The starting design is a nanobody modelled against an ERCC4 domain-containing protein from Gemmataceae.

Target: MPTERPVRFGATILTDNREQHPYAFAALRADKRQGGGPMLIETKTVCLNTGDYSLDGYADRVAVERKSLNDLFHTIGQARDRFERELERLSVMDTALVMIEADWLTIFTSPPKHSQLDPKVVFRSILAWVQRFPRVHWFPAPDRQFAEATTFRFLERFHREREREQHEKGKR

Starting nanobody: QVQLQESGGGLVQPGGSLRLSCAASGSIASVKYVGWYRQPPGKQREWVATIADNGITFYADSVKGRFAISRDNAKNTVYLQMNDLKPEDTAVYYCNAWQGLVESWGQGTQVTVSS

The two are predicted to dock like this:
């Protein structure tokens, strides 16, 4: 029977030092199958070459790129070529995630008030990039709290798979 | 590695209150999570409460509404305020710190709730 006690994440999440308001990962809970207790998550601020979040020891293999609604529209409308070079860097990793802090409903019905960009251009751009960069995944989240949780779960899954691989290598 | 020392335990009547203290030898501000655990007589150690460095708190269901965890960075101490104590709260209470993927434990302080 699972208990409500804290569950410790066995790796340190790296946060890029240019992230002005980084996720703290301090209010997350374990799955109910683990008892639903608090997730204890260590973080460290570093200069990341690519992305906003990664894992200590894996900065060249996994990354999460965070995009607020405003960042998303500005990027596609004003900085597309630079962002495509970022996507190229993400695409050589084992896996990467672009975490959008808005869902599709918000993107289409409440776009940034300072943007002239048609939300259909955002949609078509992402569809194209999903096919061009199949190892770069995209996740529109309904709000920042959900995006924070998803960022953690994406990195947690990656770490779990690496622990399995390292255990198998250690046996050899 | 932070060293932890608990204090404030004792004998108290049902319905009474106690405040436990967990003093740290290193800076408590740099410790991401500090928690309280307890071991009732003849039972396994169980989690009570946790406080993160940003002040977010978590509580076990059995103590929610009765216990409050807090931190005082100026005194380098984490507290557990225990109100409306019941005989089932009788246990050795341990402070725990988790930082850099390493746990540190205090020695424990006895709380006995008895008429």
């Amino acid at each position: 029977m699972p208990t409500e006690r804290p569950v410790r994440f066995g790796a340190t999440i790296l946060t890029d030092n240019r992230e002005q308001h980084p996720y703290a990962f301090a209010a997350l809970r374990a799955d109910k199958r683990q008892g639903g207790g608090p997730m204890l998550i260590e973080t460290k601020t570093v200069c990341l070459n690519t992305g906003d979040y990664s894992l200590d020891g894996y900065a060249d293999r996994v990354a999460v790129e965070r995009k607020s609604l405003n960042d998303l529209f500005h990027t596609i409308g004003q900085a597309r070529d630079r962002f495509e070079r970022e996507l190229e860097r993400l695409s050589v990793m084992d896996t990467a995630l672009v975490m959008i802090e808005a869902d599709w409903l918000t993107i289409f019905t409440s776009p940034p008030k300072h943007s002239q960009l048609d939300p259909k251009v955002v949609f078509r751009s992402i569809l194209a990039w999903v096919q061009r960069f199949p190892r770069v995944h995209w996740f529109p989240a309904p709000d920042r709290q959900f995006a924070e949780a998803t960022t953690f779960r994406f990195l947690e899954r990656f770490h779990r798979e690496r622990e399995r691989e390292q255990h198998e290598k250690g046996k050899r | 590695q932070v060293q932890l020392q608990e204090s404030g335990g004792g004998l108290v009547q049902p319905g009474g209150s106690l405040r436990l203290s967990c003093a740290a030898s290193g800076s408590i501000a740099s410790v991401k999570y500090v928690g309280w655990y307890r071991q009732p007589p003849g039972k396994q150690r169980e989690w009570v409460a946790t406080i993160a460095d940003n002040g977010i708190t978590f509580y076990a269901d059995s103590v929610k509404g009765r216990f409050a965890i807090s931190r005082d960075n100026a005194k380098n101490t984490v507290y557990l305020q225990m109100n409306d104590l019941k005989p089932e709260d009788t246990a050795v209470y341990y402070c725990n710190a988790w930082q850099g993927l390493v746990e540190s434990w205090g020695q424990g302080t006895q709380v006995t709730v008895s008429s």

Numbering is sequential along each chain and follows no antibody scheme. Nothing here is measured: the structures and the effects on binding are all computed.

The nanobody sits mainly on target loops. Its CDR1 meets target A24 and the stretch from L40 to T43, while CDR2 lies against A26, A27 and P38. CDR3 reaches target R8, G10, A11 and L40 to E42. The framework joins in, with binder Y37 hydrogen-bonded to R8, W47 against E4, R5, P6 and P38, and D61 beside E4. Each trial edits the template, the best design so far, and is compared with it.

## Trial 1: T50S/F58I

In CDR2, T50 grazes target P6 and L40, and F58 rests on A27 and P38. What happens when T50S/F58I trims both?

Result: The variant is expected to be a much weaker binder. No reliable placement emerges, so its contacts are unknown. Lost nonpolar surface may be the cause, but neither edit can be singled out.

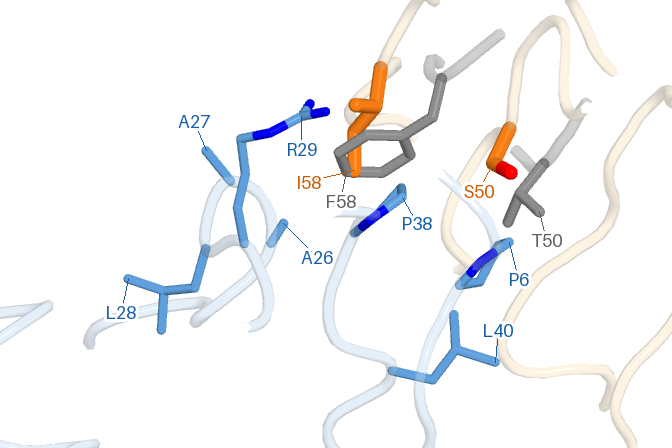
T50S/F58I near target P6, A27, P38 and L40, with old side chains gray, new ones orange and target residues blue. Dashes in these pictures mark polar contacts in a single prediction; the description keeps to bonds found in a majority of the models.

## Trial 2: F58D

The ring of binder F58 covers target A27 and P38, with R29 nearby. How does F58D, a negative charge, fare here?

Result: Predicted affinity falls sharply. D58 forms a salt bridge with R29 and still touches P38, but leaves A27. Binder K32 also loses its backbone partners, and W47 loses target R5. The charge pair apparently cannot replace the ring's packing.

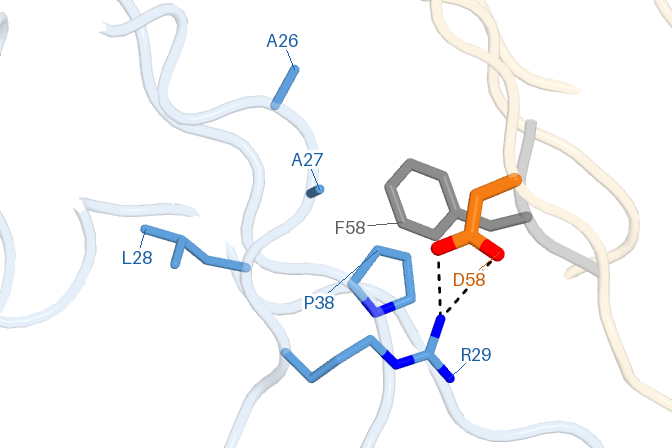
F58D beside target A27, R29 and P38.

## Trial 3: N96Q/G100Y

In CDR3, N96 hydrogen-bonds to target R8, and the backbone of G100 to E42. What does enlarging both with N96Q/G100Y do?

Result: The pair is predicted to impair binding. Y100 keeps the backbone bond, but Q96 only brushes R8, and binder W98 slips off target I41. The longer amide may miss its partner, or the loop may need glycine's flexibility.

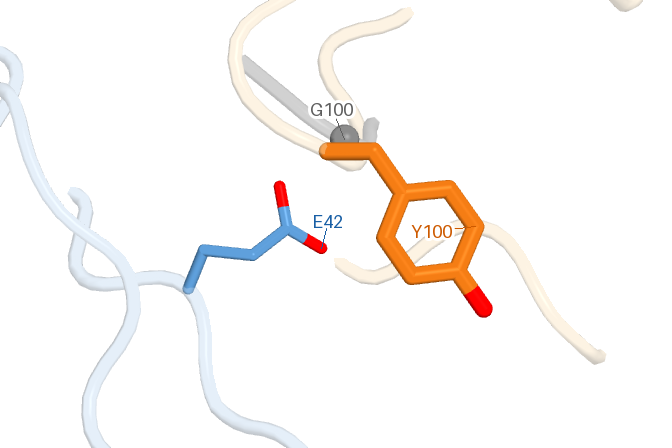
G100Y beside target E42.

## Trial 4: K32R/W98F

In CDR1, K32 hydrogen-bonds to target T43 and the backbones of A24 and I41. In CDR3, W98 lies against R8, L40, I41 and E42. What follows from K32R/W98F?

Result: Predicted affinity rises, and this becomes the template. R32 keeps the lysine's partners, F98 rests on R8 and L40, and binder F58 gains contact with target R29. The smaller ring may fit more easily, though this trial cannot apportion the credit.

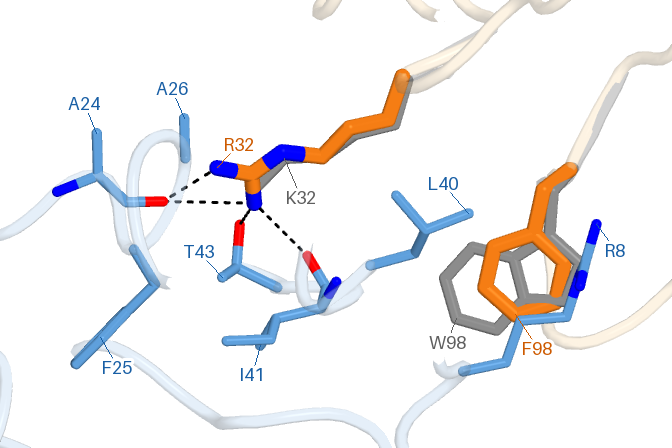
K32R/W98F among target R8, A24, L40, I41 and T43.

## Trial 5: E103D

E103 in CDR3 leans on target R8 and forms a salt bridge with it. Does it matter if E103D shortens the side chain by a carbon?

Result: The edit is computed to be favorable and is carried forward. The packing goes, but the salt bridge stays. Aspartate has less freedom to lose, so it may pair with R8 at lower cost.

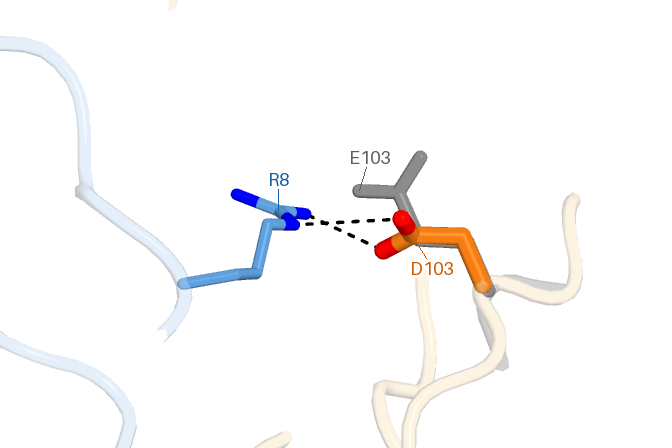
E103D beside target R8.

## Trial 6: L101F

In the template, L101 of CDR3 lies against target G10, A11 and E42. How does the site respond to the aromatic ring of L101F?

Result: This is predicted to be deleterious. F101 touches the same residues, but hydrogen bonds from binder R32 to target T43 and from Y37 to R8 disappear. The bulkier ring may shift the nanobody enough to disturb them.

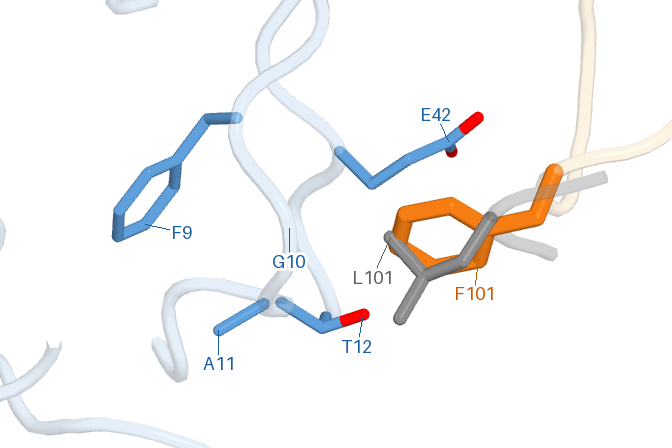
L101F beside target G10, A11 and E42.

## Trial 7: L101E

Binder L101 offers target G10, A11 and E42 a nonpolar surface. What if L101E offers a carboxylate?

Result: The variant is expected to be a weaker binder. E101 leaves that patch and merely skims R8. Binder Y33 gains a hydrogen bond to the backbone of target M39, and the G100 backbone gains one to R8, but the R32–T43 and Y37–R8 bonds break. An acid probably suits neither the small nonpolar residues nor the like charge of E42.

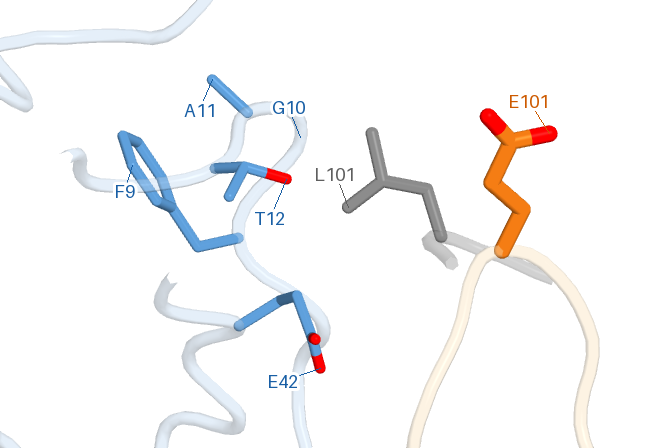
L101E with target G10, A11 and E42.

## Trial 8: R32K

Binder R32 hydrogen-bonds to target T43 and the backbones of A24 and I41. What does R32K, a return to lysine, change?

Result: The edit is predicted to be neutral, and the template keeps R32. K32 holds the backbone bonds and trades T43 for packing on A26. Since either residue serves, W98F is the likelier source of the gain in trial 4.

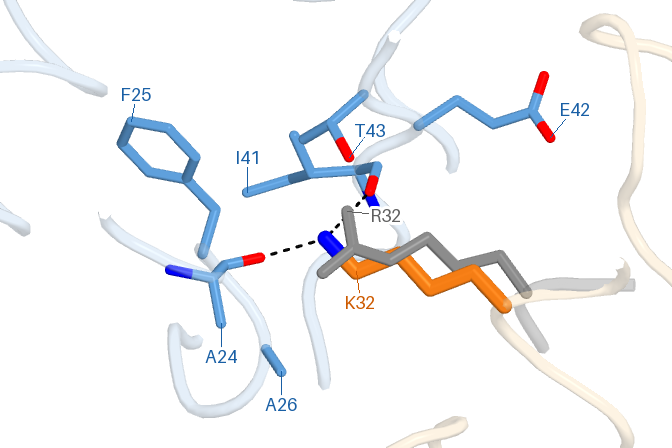
R32K near target A24, A26, I41 and T43.

## Trial 9: Y33D

Y33 in CDR1 lies on target L40 and I41 and hydrogen-bonds to the I41 backbone. What does the small acid of Y33D do here?

Result: It is computed to be strongly unfavorable. The nanobody docks differently, with D33 in a salt bridge to target R8. The ring probably anchors the original arrangement, and a new charge pair does not make up for it.

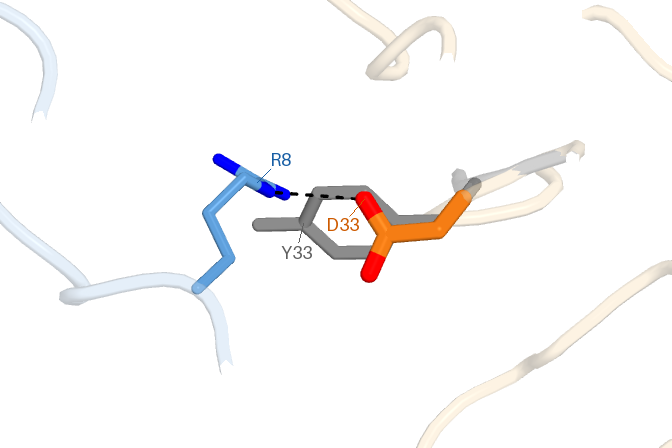
Y33D with target R8, the two designs superimposed.

## Trial 10: F98V

Binder F98 now sits against target R8, L40 and E42. How does F98V, smaller again but still nonpolar, compare?

Result: Predicted affinity falls steeply. V98 hardly reaches those residues, binder Y37 loses its bond to R8, and L101 lifts off G10 and A11. Valine seems too short to fill the space and support its neighbours.

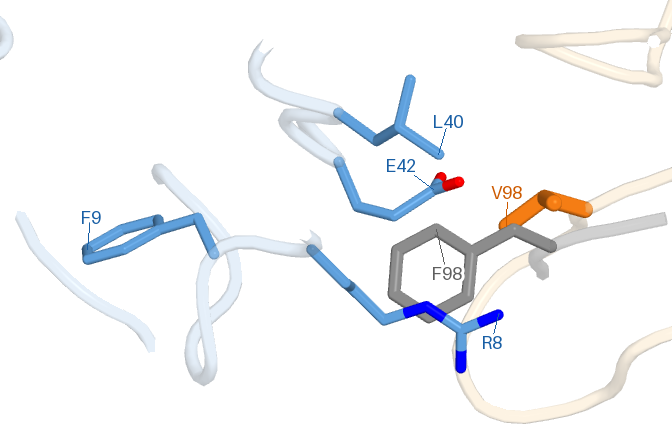
F98V among target R8, L40 and E42.

## Trial 11: G100L/D103E

The backbone of binder G100 bonds to target E42, and D103 pairs with R8. What comes of G100L/D103E?

Result: Together they are predicted to impair binding. Both interactions survive, and E103 again leans on R8, so the contacts do not explain the loss. Undoing trial 5 probably contributes, which leaves the effect of G100L uncertain.

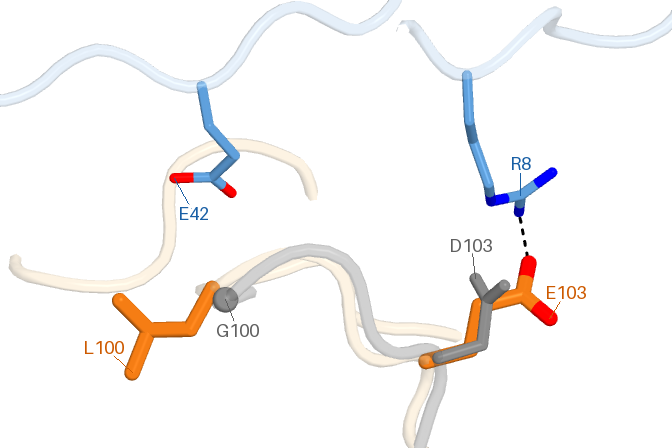
G100L/D103E beside target R8 and E42.

## Trial 12: Y33W

Binder Y33 covers target L40 and I41 and bonds to the I41 backbone. What happens with the larger ring system of Y33W?

Result: The variant is expected to be a stronger binder and becomes the template. W33 keeps those contacts and also reaches target A26, although the G100 backbone lets go of E42. The indole likely buries more nonpolar surface while still donating a hydrogen bond.

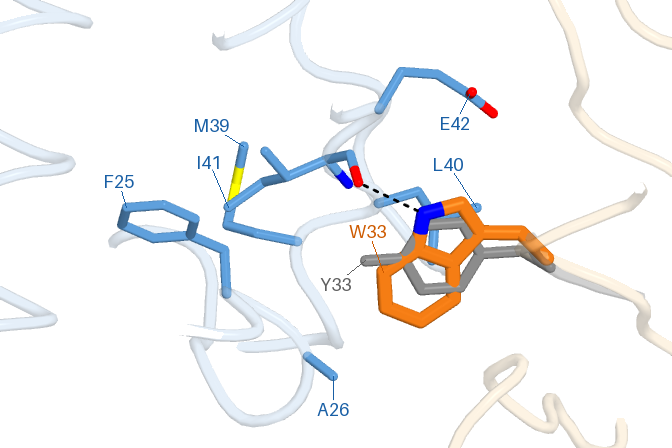
Y33W against target A26, L40 and I41.

## Trial 13: I56L

I56 in CDR2 rests on target A26 and A27. Does moving its branch point with I56L matter?

Result: Predicted affinity is about the same, and I56 stays. L56 covers the same alanines, while binder F58 loses touch with A27. This patch seems to accept either aliphatic shape.

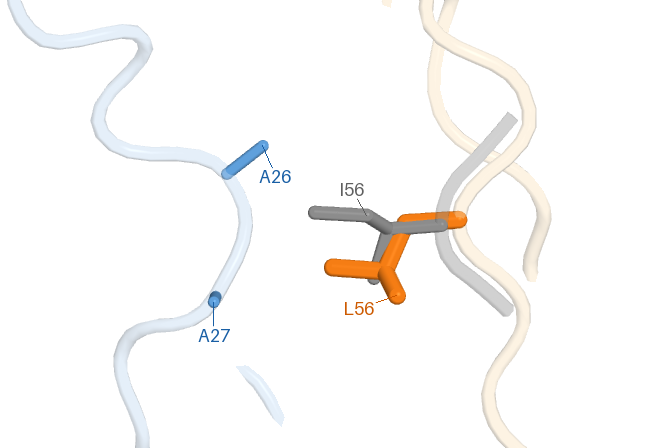
I56L beside target A26 and A27.

## Trial 14: L101Y

Binder L101 still meets target G10, A11 and E42. What does L101Y bring with its ring and hydroxyl?

Result: The edit is computed to be unfavorable. Y101 rests on G10 and A11 and hydrogen-bonds to the side chain and backbone of T12, and the backbones of binder residues 100 and 101 bond to E42. However, binder N96 loses R8. Every replacement of L101 so far costs an existing hydrogen bond to R8, which may outweigh new contacts.

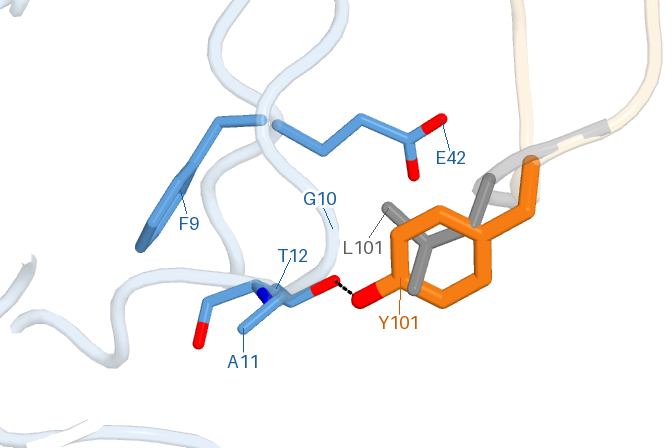
L101Y near target G10, A11, T12 and E42.

## Trial 15: Y59L

Y59 in CDR2 makes only glancing contact with target E4. What is the effect of removing its ring with Y59L?

Result: The edit is predicted to be neutral and is not kept. L59 is just as marginal to E4, so the position probably contributes little.

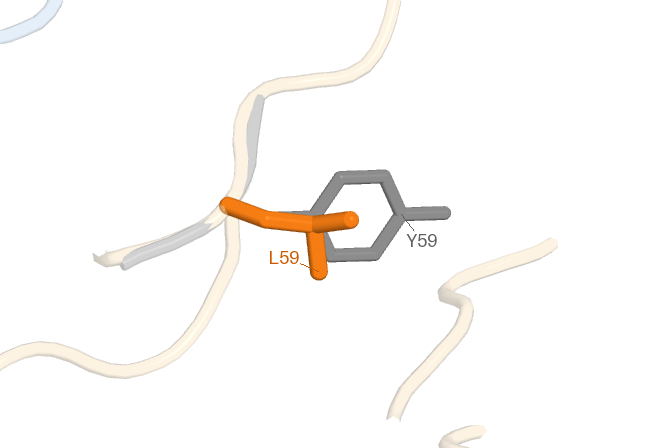
Y59L, with no target residue close enough to be drawn.

## Trial 16: R32H/W33V

Binder R32 bonds to the backbones of target A24 and I41, while W33 covers A26, L40 and I41 and also bonds to the I41 backbone. How does R32H/W33V fare?

Result: It is predicted to be severely deleterious, and no dependable docking emerges. Losing the ring at 33 is a plausible cause, as in trial 9, but the histidine may share responsibility.

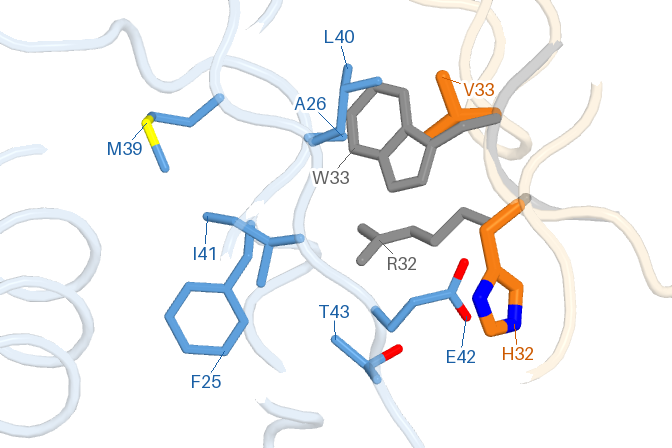
R32H/W33V superimposed on the template, near target A26, L40, I41 and T43.

## Trial 17: R32Q

Binder R32 brings a positive charge to the backbones of target A24 and I41. What happens when R32Q substitutes an uncharged amide?

Result: Predicted affinity is essentially unchanged, and R32 stays. Q32 instead leans on E42 and hydrogen-bonds to the side chain and backbone of T43, while the backbones of binder G100 and L101 gain bonds to E42. The charge appears dispensable when other polar contacts take over.

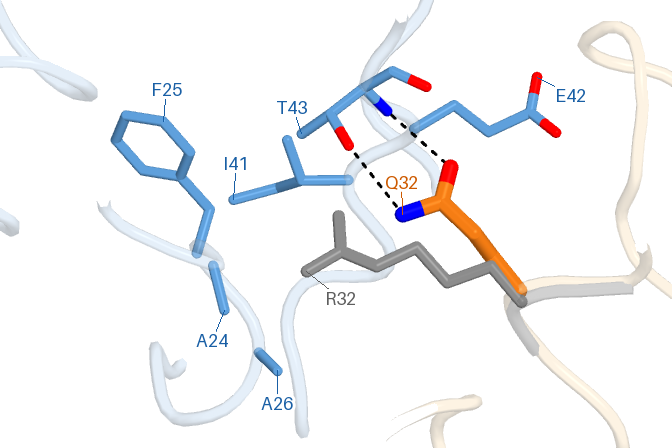
R32Q near target A24, I41, E42 and T43.

## What this target wants

The best design overall comes from trial 12 and carries K32R/Y33W/W98F/E103D. It is expected to be a much stronger binder than the starting design, and its interface is modelled with confidence.

Final nanobody: QVQLQESGGGLVQPGGSLRLSCAASGSIASVRWVGWYRQPPGKQREWVATIADNGITFYADSVKGRFAISRDNAKNTVYLQMNDLKPEDTAVYYCNAFQGLVDSWGQGTQVTVSS

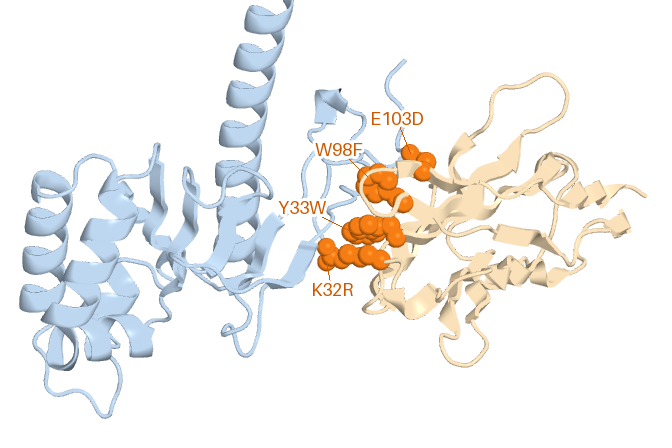
The final complex, with the target pale blue, the binder pale orange and side chains that differ from the start as orange spheres.

The predictions favor aromatic side chains at binder positions 33, 58 and 98. Tryptophan does best at 33, covering target A26, L40 and I41 and bonding to the I41 backbone. Phenylalanine suits 58, over A27, R29 and P38, and also 98, against R8, L40 and E42.

Target R8 is the polar centre, held by binder Y37, N96 and a short acid at 103. Leucine is preferred at 101, over target G10 and A11, and nothing tried argues for replacing G100. Binder W47 and D61 meet the target around E4 but are never varied.

There is latitude elsewhere: position 32 accepts arginine, lysine or glutamine, 56 takes isoleucine or leucine, and 59 seems to matter little.

The predictions disfavor replacing the key rings with small or acidic side chains, even when a salt bridge results. They also disfavor a ring or an acid at 101, and new contacts that come at the expense of the hydrogen bonds around target R8.